Client: What is the target?

Consultant: It is an integral membrane protein from Actinomycetes, or possibly one domain of it. The site is a largely helical, hydrophobic surface with charged residues at its edges.

Client: These are the sequences.

Target: MTTATITVRSAPSRRWDRIGRGLMALNSAVTFAVFINGFFLMADASDDRMMVEGWRTFGYLVFSAMWAMLAYRPRRVPAIWEMVIFHKAAATVLAFTILDTTEGMQSSVTDTTVAALTIFAYIVCRGWQSWRVIKRDDAPANAL

Starting binder: SLEEAKKIAKDTVEEVASDLAEVIANSSDDEDNDEDLHAFPTTLFNALIKGLKAAFKILKILREEKKQ

Predicted starting complex, target first:
Amino acid sequence: MTTATITVRSAPSRRWDRIGRGLMALNSAVTFAVFINGFFLMADASDDRMMVEGWRTFGYLVFSAMWAMLAYRPRRVPAIWEMVIFHKAAATVLAFTILDTTEGMQSSVTDTTVAALTIFAYIVCRGWQSWRVIKRDDAPANAL
Amino acid sequence: SLEEAKKIAKDTVEEVASDLAEVIANSSDDEDNDEDLHAFPTTLFNALIKGLKAAFKILKILREEKKQ
């Protein structure tokens, strides 16, 4: 069975695809651990700050899930690559404007790292090809 | 206790990472969509639920310890 015809045409090198997917799976696992760790940090928060810390911590879970989806089907998840990259790039920019804070310095290292890894994986997995899922047919059937 | 919360955290992270890694590894062929459509979404949803349950249990344990 030659079911690989479309995959070969639309897929990058198998080696590079596996590397990019592996990096996204690693990002997911690490971020899930950060999510769990966030509840240890919330335990020290005042009741007045609990909701803000919760929003941040739940955000880690959402990003963990998105990186897992990128590892699962890197060319079948339209918009997710771009939204993750945008968020982490924007957070990196913000962190550089507040580098004189402990949180700004820490975020400038962590968000830059995950943004770079996601951009690298985006390129080697050809993540932009995910948008083909939205189009059913790129050419009219009667083009002849 | 803190040790109980750390054990819950460790066990949960290991379990979820293992479950997701397995389903992702088994889907290395992008052509499995029709017959395995819900294997990954089901695993992901269950992982999210396990994570939320563990996280709130950890929070409850640690907040009760601080009140003592």

How do they meet?

Consultant: The binder's first helix lies against target Phe32, Ile36 and Phe40, while its second runs from target Tyr72 past Leu61 and Phe39 to Asp47. An acidic loop joins the two. All structures and binding effects here are computed predictions, not measurements.

Client: With the starting binder as the reference, what does A55M do?

Consultant: Predicted binding is reduced. Ala55, in the binder's second helix, rests against target Phe35 and Phe39. With methionine, no reliable bound structure emerges, so I can only infer that the longer side chain lacks room.

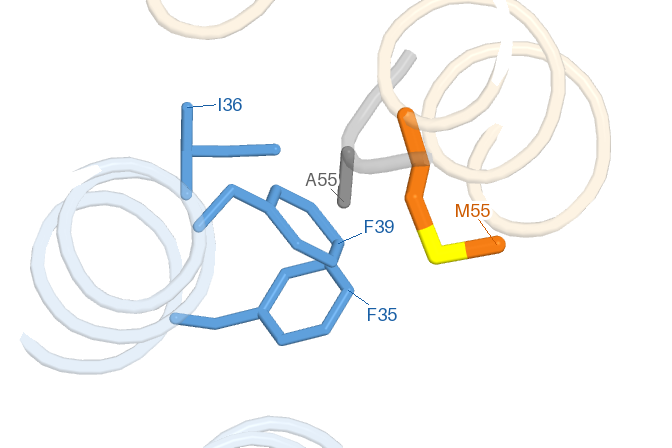
A55M beside target Phe35, Ile36 and Phe39, with the old side chain gray, the new one orange and target residues blue. The close-ups each come from a single predicted structure, whose polar contacts are dashed; the text counts only contacts that most of the models share.

Client: And L44I, earlier in that helix?

Consultant: This mutant is a poorer predicted binder. Binder Leu44 touches target Ala65, but with isoleucine the complex is too uncertain to assign contacts. Branching nearer the backbone may fit that spot badly.

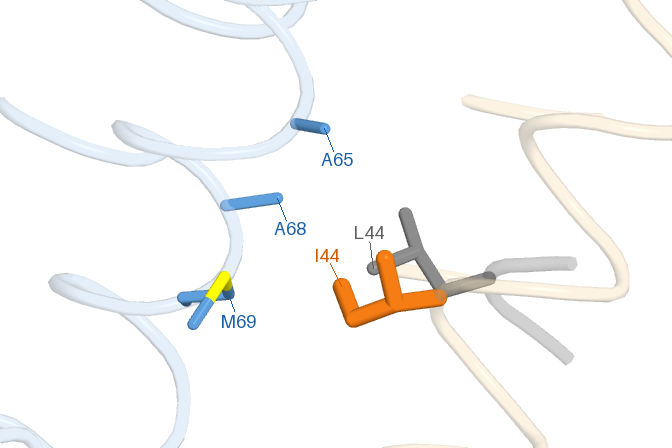
L44I with target Ala65, Ala68 and Met69.

Client: What about S28A, in the loop?

Consultant: Predicted binding is essentially unchanged, so the reference stays. Binder Ser28 grazes target Arg21, and alanine grazes both Arg21 and Arg73. Binder Lys66 loses a hydrogen bond to the backbone of target Ala43, at no evident cost.

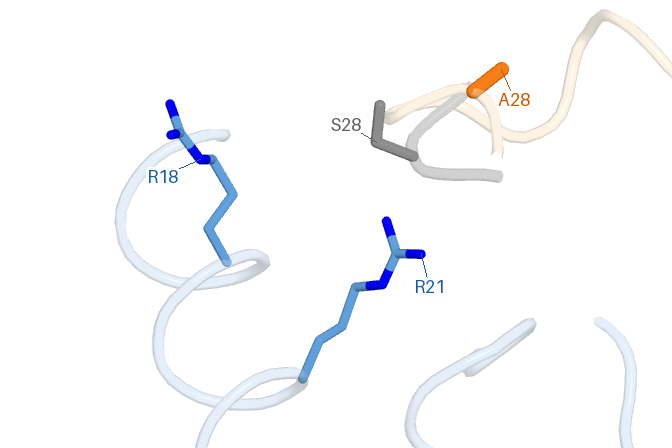
S28A near target Arg18 and Arg21.

Client: How does L52G fare?

Consultant: The predicted effect is negative. Leu52, in the binder's second helix, sits against target Phe58 and Leu61, and the glycine mutant has no dependable placement. Removing the side chain probably sacrifices hydrophobic packing and may loosen the helix.

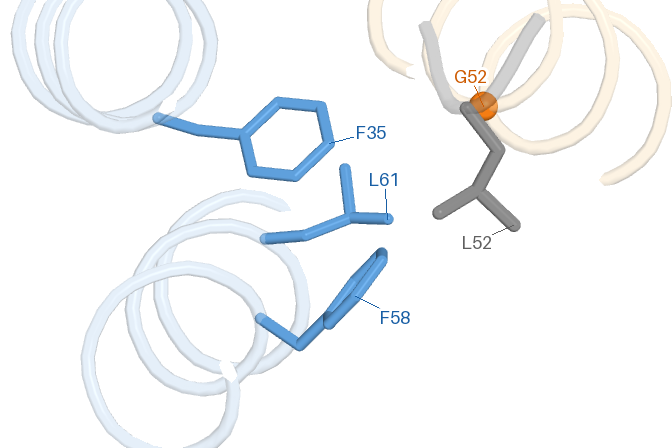
L52G alongside target Phe35, Phe58 and Leu61.

Client: What happens with L44F?

Consultant: Predicted binding is reduced. Leucine's contact with target Ala65 again gives way to an uncertain complex. Since isoleucine and phenylalanine are both hydrophobic, this position seems to depend on shape as well.

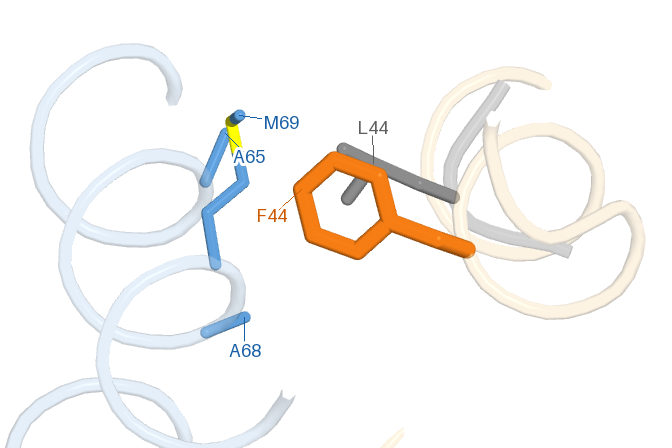
L44F facing target Ala65, Ala68 and Met69.

Client: And L52I?

Consultant: Predicted binding is about the same, and we keep leucine. Isoleucine retains the contact with target Leu61 but loses Phe58. Together with the glycine result, this suggests that binder position 52 needs hydrophobic bulk, with some freedom of shape.

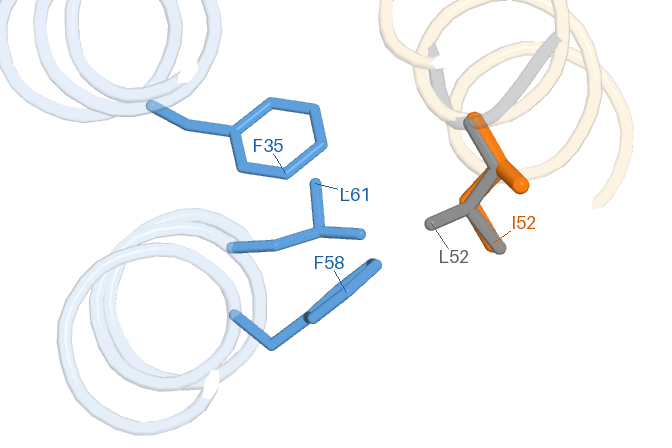
L52I next to target Phe35, Phe58 and Leu61.

Client: What does A55G do?

Consultant: Predicted binding is greatly improved, and this mutant becomes the reference. Where alanine presses on target Phe35 and Phe39, glycine only brushes Phe39. Binder Leu52 now reaches Phe35, while binder Leu59 loses Phe39. Glycine usually destabilizes a helix, but here losing the methyl group may let the helix settle better against the aromatic rings.

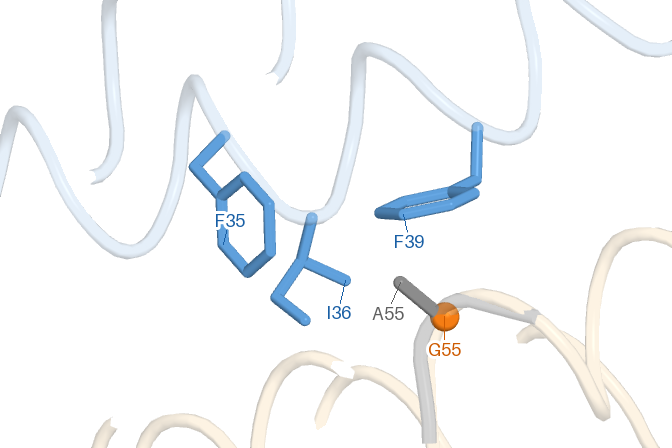
A55G with target Phe35, Ile36 and Phe39.

Client: On that background, how does L59M compare?

Consultant: Predicted binding is effectively unchanged, so leucine stays. Leu59, in the binder's second helix, contacts target Met42 and Ala43. Flexible methionine keeps both and adds Phe39, but the extra contact brings no clear benefit.

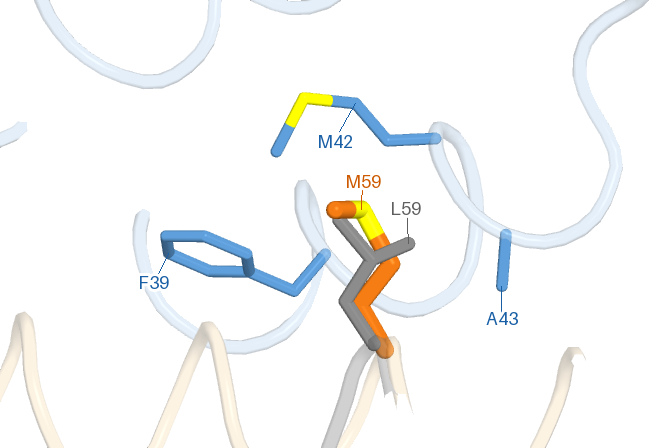
L59M among target Phe39, Met42 and Ala43.

Client: What about A9W, in the first helix?

Consultant: It is a poorer predicted binder. Binder Ala9 touches only target Phe40. Tryptophan adds Ala33, Ile36 and Asn37, plus a hydrogen bond to the Ala33 backbone. However, binder Val13 loses target Phe32 and Ile36, so the large ring may gain its contacts by displacing a useful neighbor.

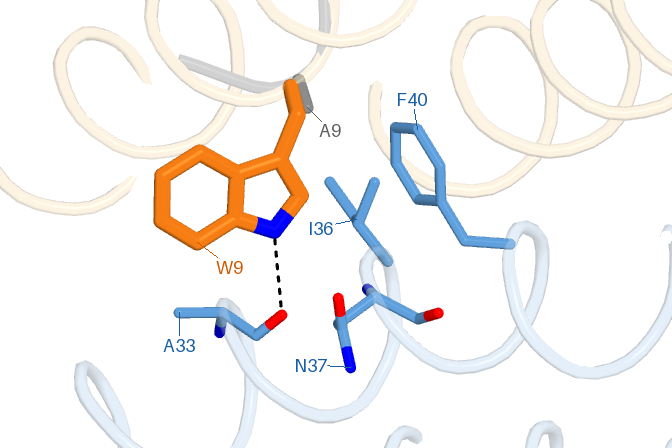
A9W against target Ala33, Ile36, Asn37 and Phe40.

Client: And L48I, in the second helix?

Consultant: The predicted effect is positive, and the new reference carries L48I along with A55G. Both side chains lie against target Leu61, so the contacts do not explain the gain. Isoleucine may simply fit more snugly.

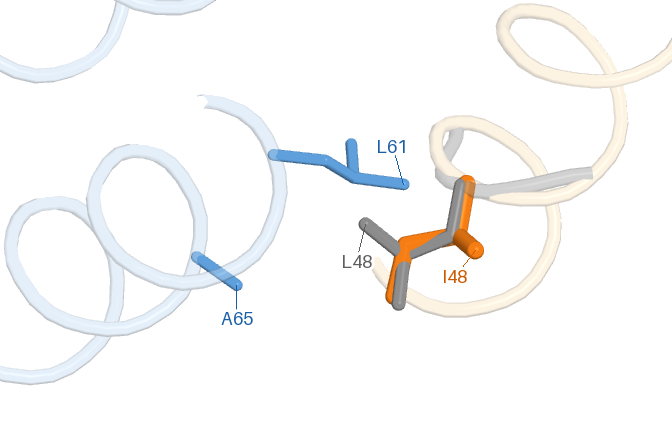
L48I beside target Leu61 and Ala65.

Client: What do I24L and I48F do together?

Consultant: Predicted binding is reduced. At binder position 24, in the first helix, leucine trades target Ala71 and Tyr72 for Arg21. Binder Phe48 keeps target Leu61 and adds Phe32, Ser64 and Ala65.

The surrounding packing shifts too. Binder Leu20 gains target Ala29, binder Pro41 gains Tyr72, and binder Leu44 moves from Ala65 to Ala68, while the binder's Phe40 loses Ala68 and Tyr72. That rearrangement may be the cost, but neither replacement can be blamed alone.

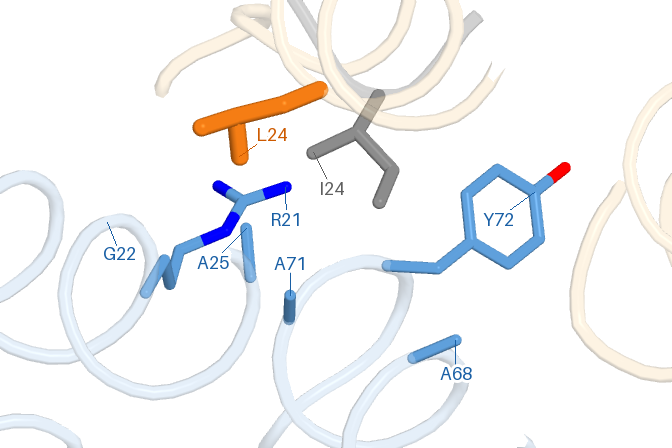
I24L with target Arg21, Ala25, Ala68, Ala71 and Tyr72.

Client: How about R63E, near the binder's C-terminus?

Consultant: Predicted binding holds about level, and arginine stays. Binder Arg63 forms a salt bridge with target Asp47 in the starting design, but in this reference it only skims Asp47 and Met50. Glutamate skims Met50 alone. Such loose contact may explain why reversing the charge matters so little.

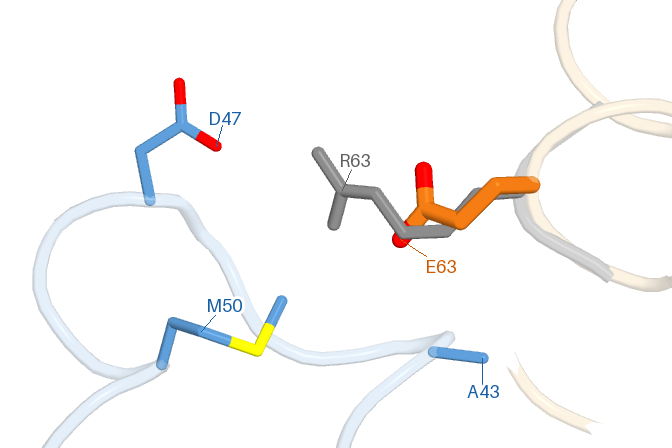
R63E near target Ala43, Asp47 and Met50.

Client: What about P41S with F45E?

Consultant: Predicted binding is improved, and both join the reference. Neither position, in the binder's second helix, touches the target consistently before or after. The one gain is a hydrogen bond from the backbone of binder Leu37 to target Tyr72. Replacing rigid proline could relax the helix, and glutamate could suit an exposed position, but their contributions cannot be separated.

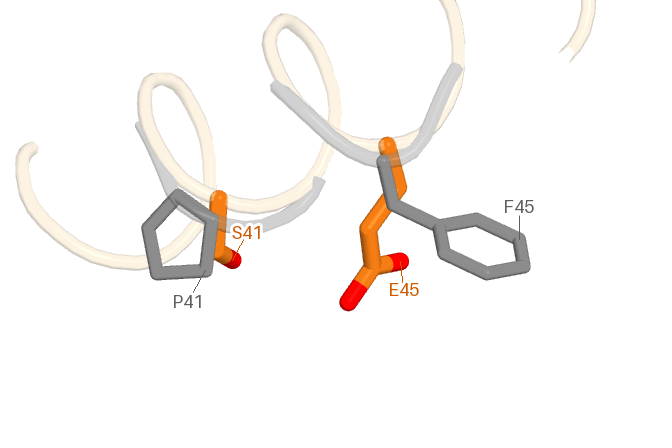
P41S and F45E, with no target residue close enough to be drawn.

Client: And G51I?

Consultant: This is a poorer predicted binder. Gly51, in the binder's second helix, lightly touches target Phe32, Phe35 and Ile36, whereas isoleucine packs against Phe32, Phe35 and Leu61. Binder Ser27 gains a hydrogen bond to target Tyr72, and the backbones of binder Glu31 and Asp32 bond to target Arg76. Yet binder Ala5, Lys6 and Ala9 all lose the target's Phe40, suggesting that the added bulk levers the first helix away.

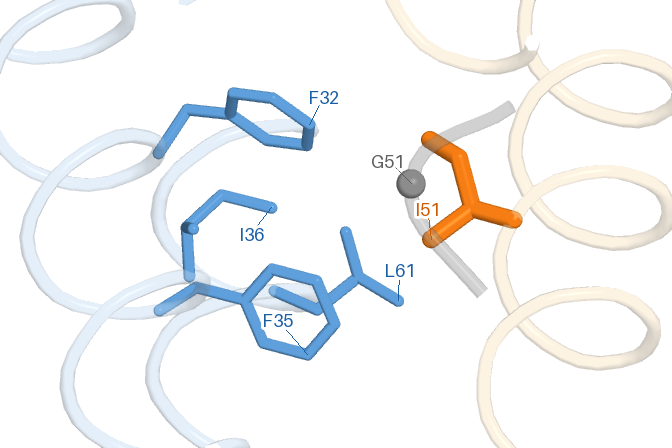
G51I among target Phe32, Phe35, Ile36 and Leu61.

Client: What do E31L and F56L do as a pair?

Consultant: Predicted binding is roughly unchanged, so neither is kept. In the binder's loop, Leu31 still touches target Arg76 but cannot make glutamate's salt bridge. Binder Phe56 packs against target Phe39 and Phe58, while leucine just grazes Phe39. Target Tyr72 switches its hydrogen bond from binder Leu37 to binder Asp36. The lost contacts may be dispensable, though opposing effects could cancel.

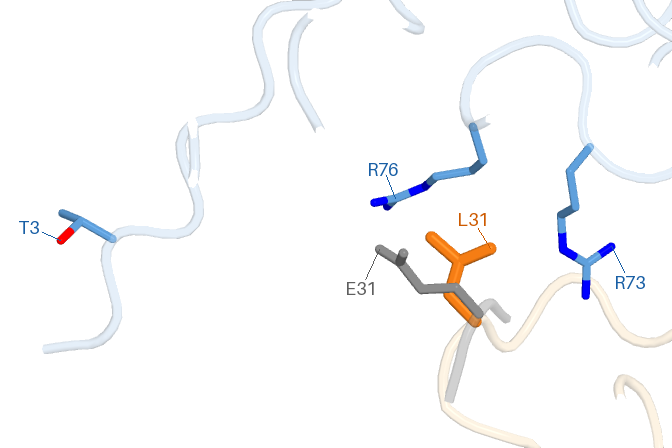
E31L with target Thr3, Arg73 and Arg76.

Client: What does G55A do in the present reference?

Consultant: The predicted effect is strongly negative. Alanine turns glycine's light touch on target Phe39 into packing against Phe35 and Phe39, and binder Leu59 regains Phe39. However, binder Ile48 loses target Leu61, and binder Leu52 loses Phe35. This mirrors A55G and supports the inference that even a methyl group here disturbs the helix's seating.

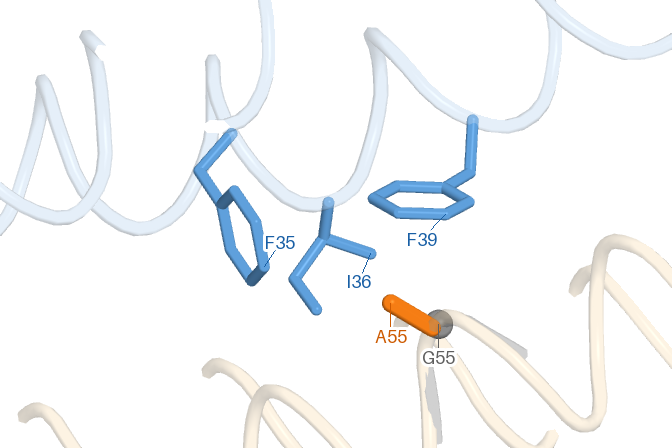
G55A facing target Phe35, Ile36 and Phe39.

Client: Which design is best overall?

Consultant: The one carrying P41S, F45E, L48I and A55G. It is a far better predicted binder than the start, and its interface is modelled with confidence.

Final binder: SLEEAKKIAKDTVEEVASDLAEVIANSSDDEDNDEDLHAFSTTLENAIIKGLKAGFKILKILREEKKQ

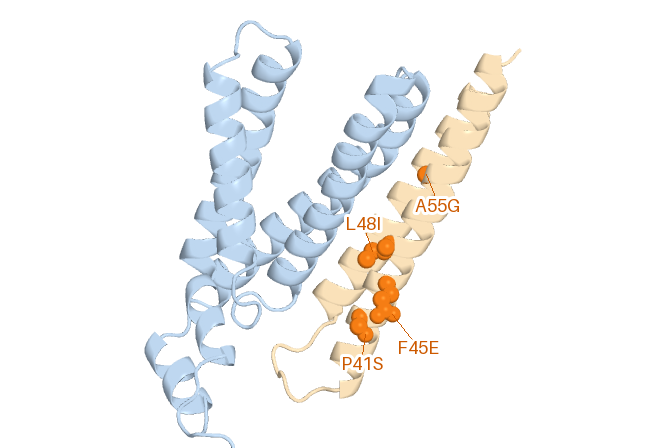
The final complex, with the target pale blue, the binder pale orange and side chains that differ from the start as orange spheres.

Client: So what does this target want from a binder?

Consultant: The predictions favor two closely seated helices with hydrophobic faces. On the binder's first helix, Ala9 and its neighbors cover the target's Phe40, while Thr12, Val13 and Val16 cover Phe32. On the second, the binder's Phe40 meets target Ala68, Met69 and Tyr72, and Leu44 meets Ala65. Binder Ile48 and Leu52 share target Leu61, with Leu52 also reaching Phe35 and Phe58. Binder Leu59 and Leu62 pack around target Ala43.

The clearest predicted preference is for glycine at binder position 55, opposite target Phe35 and Phe39. Glycine is also favored at 51, alanine at 9, leucine at 44 and isoleucine at 48. Position 52 accepts leucine or isoleucine, and 59 accepts leucine or methionine. Serine at 41 and glutamate at 45 are favored as a pair. Acidic binder residues pair with the target's arginines, though the peripheral charges sampled seem less decisive.

The predictions argue against adding bulk at binder positions 9, 51 and 55, stripping the side chain from 52, or reshaping 44. A larger side chain can make more contacts of its own while costing its neighbors theirs.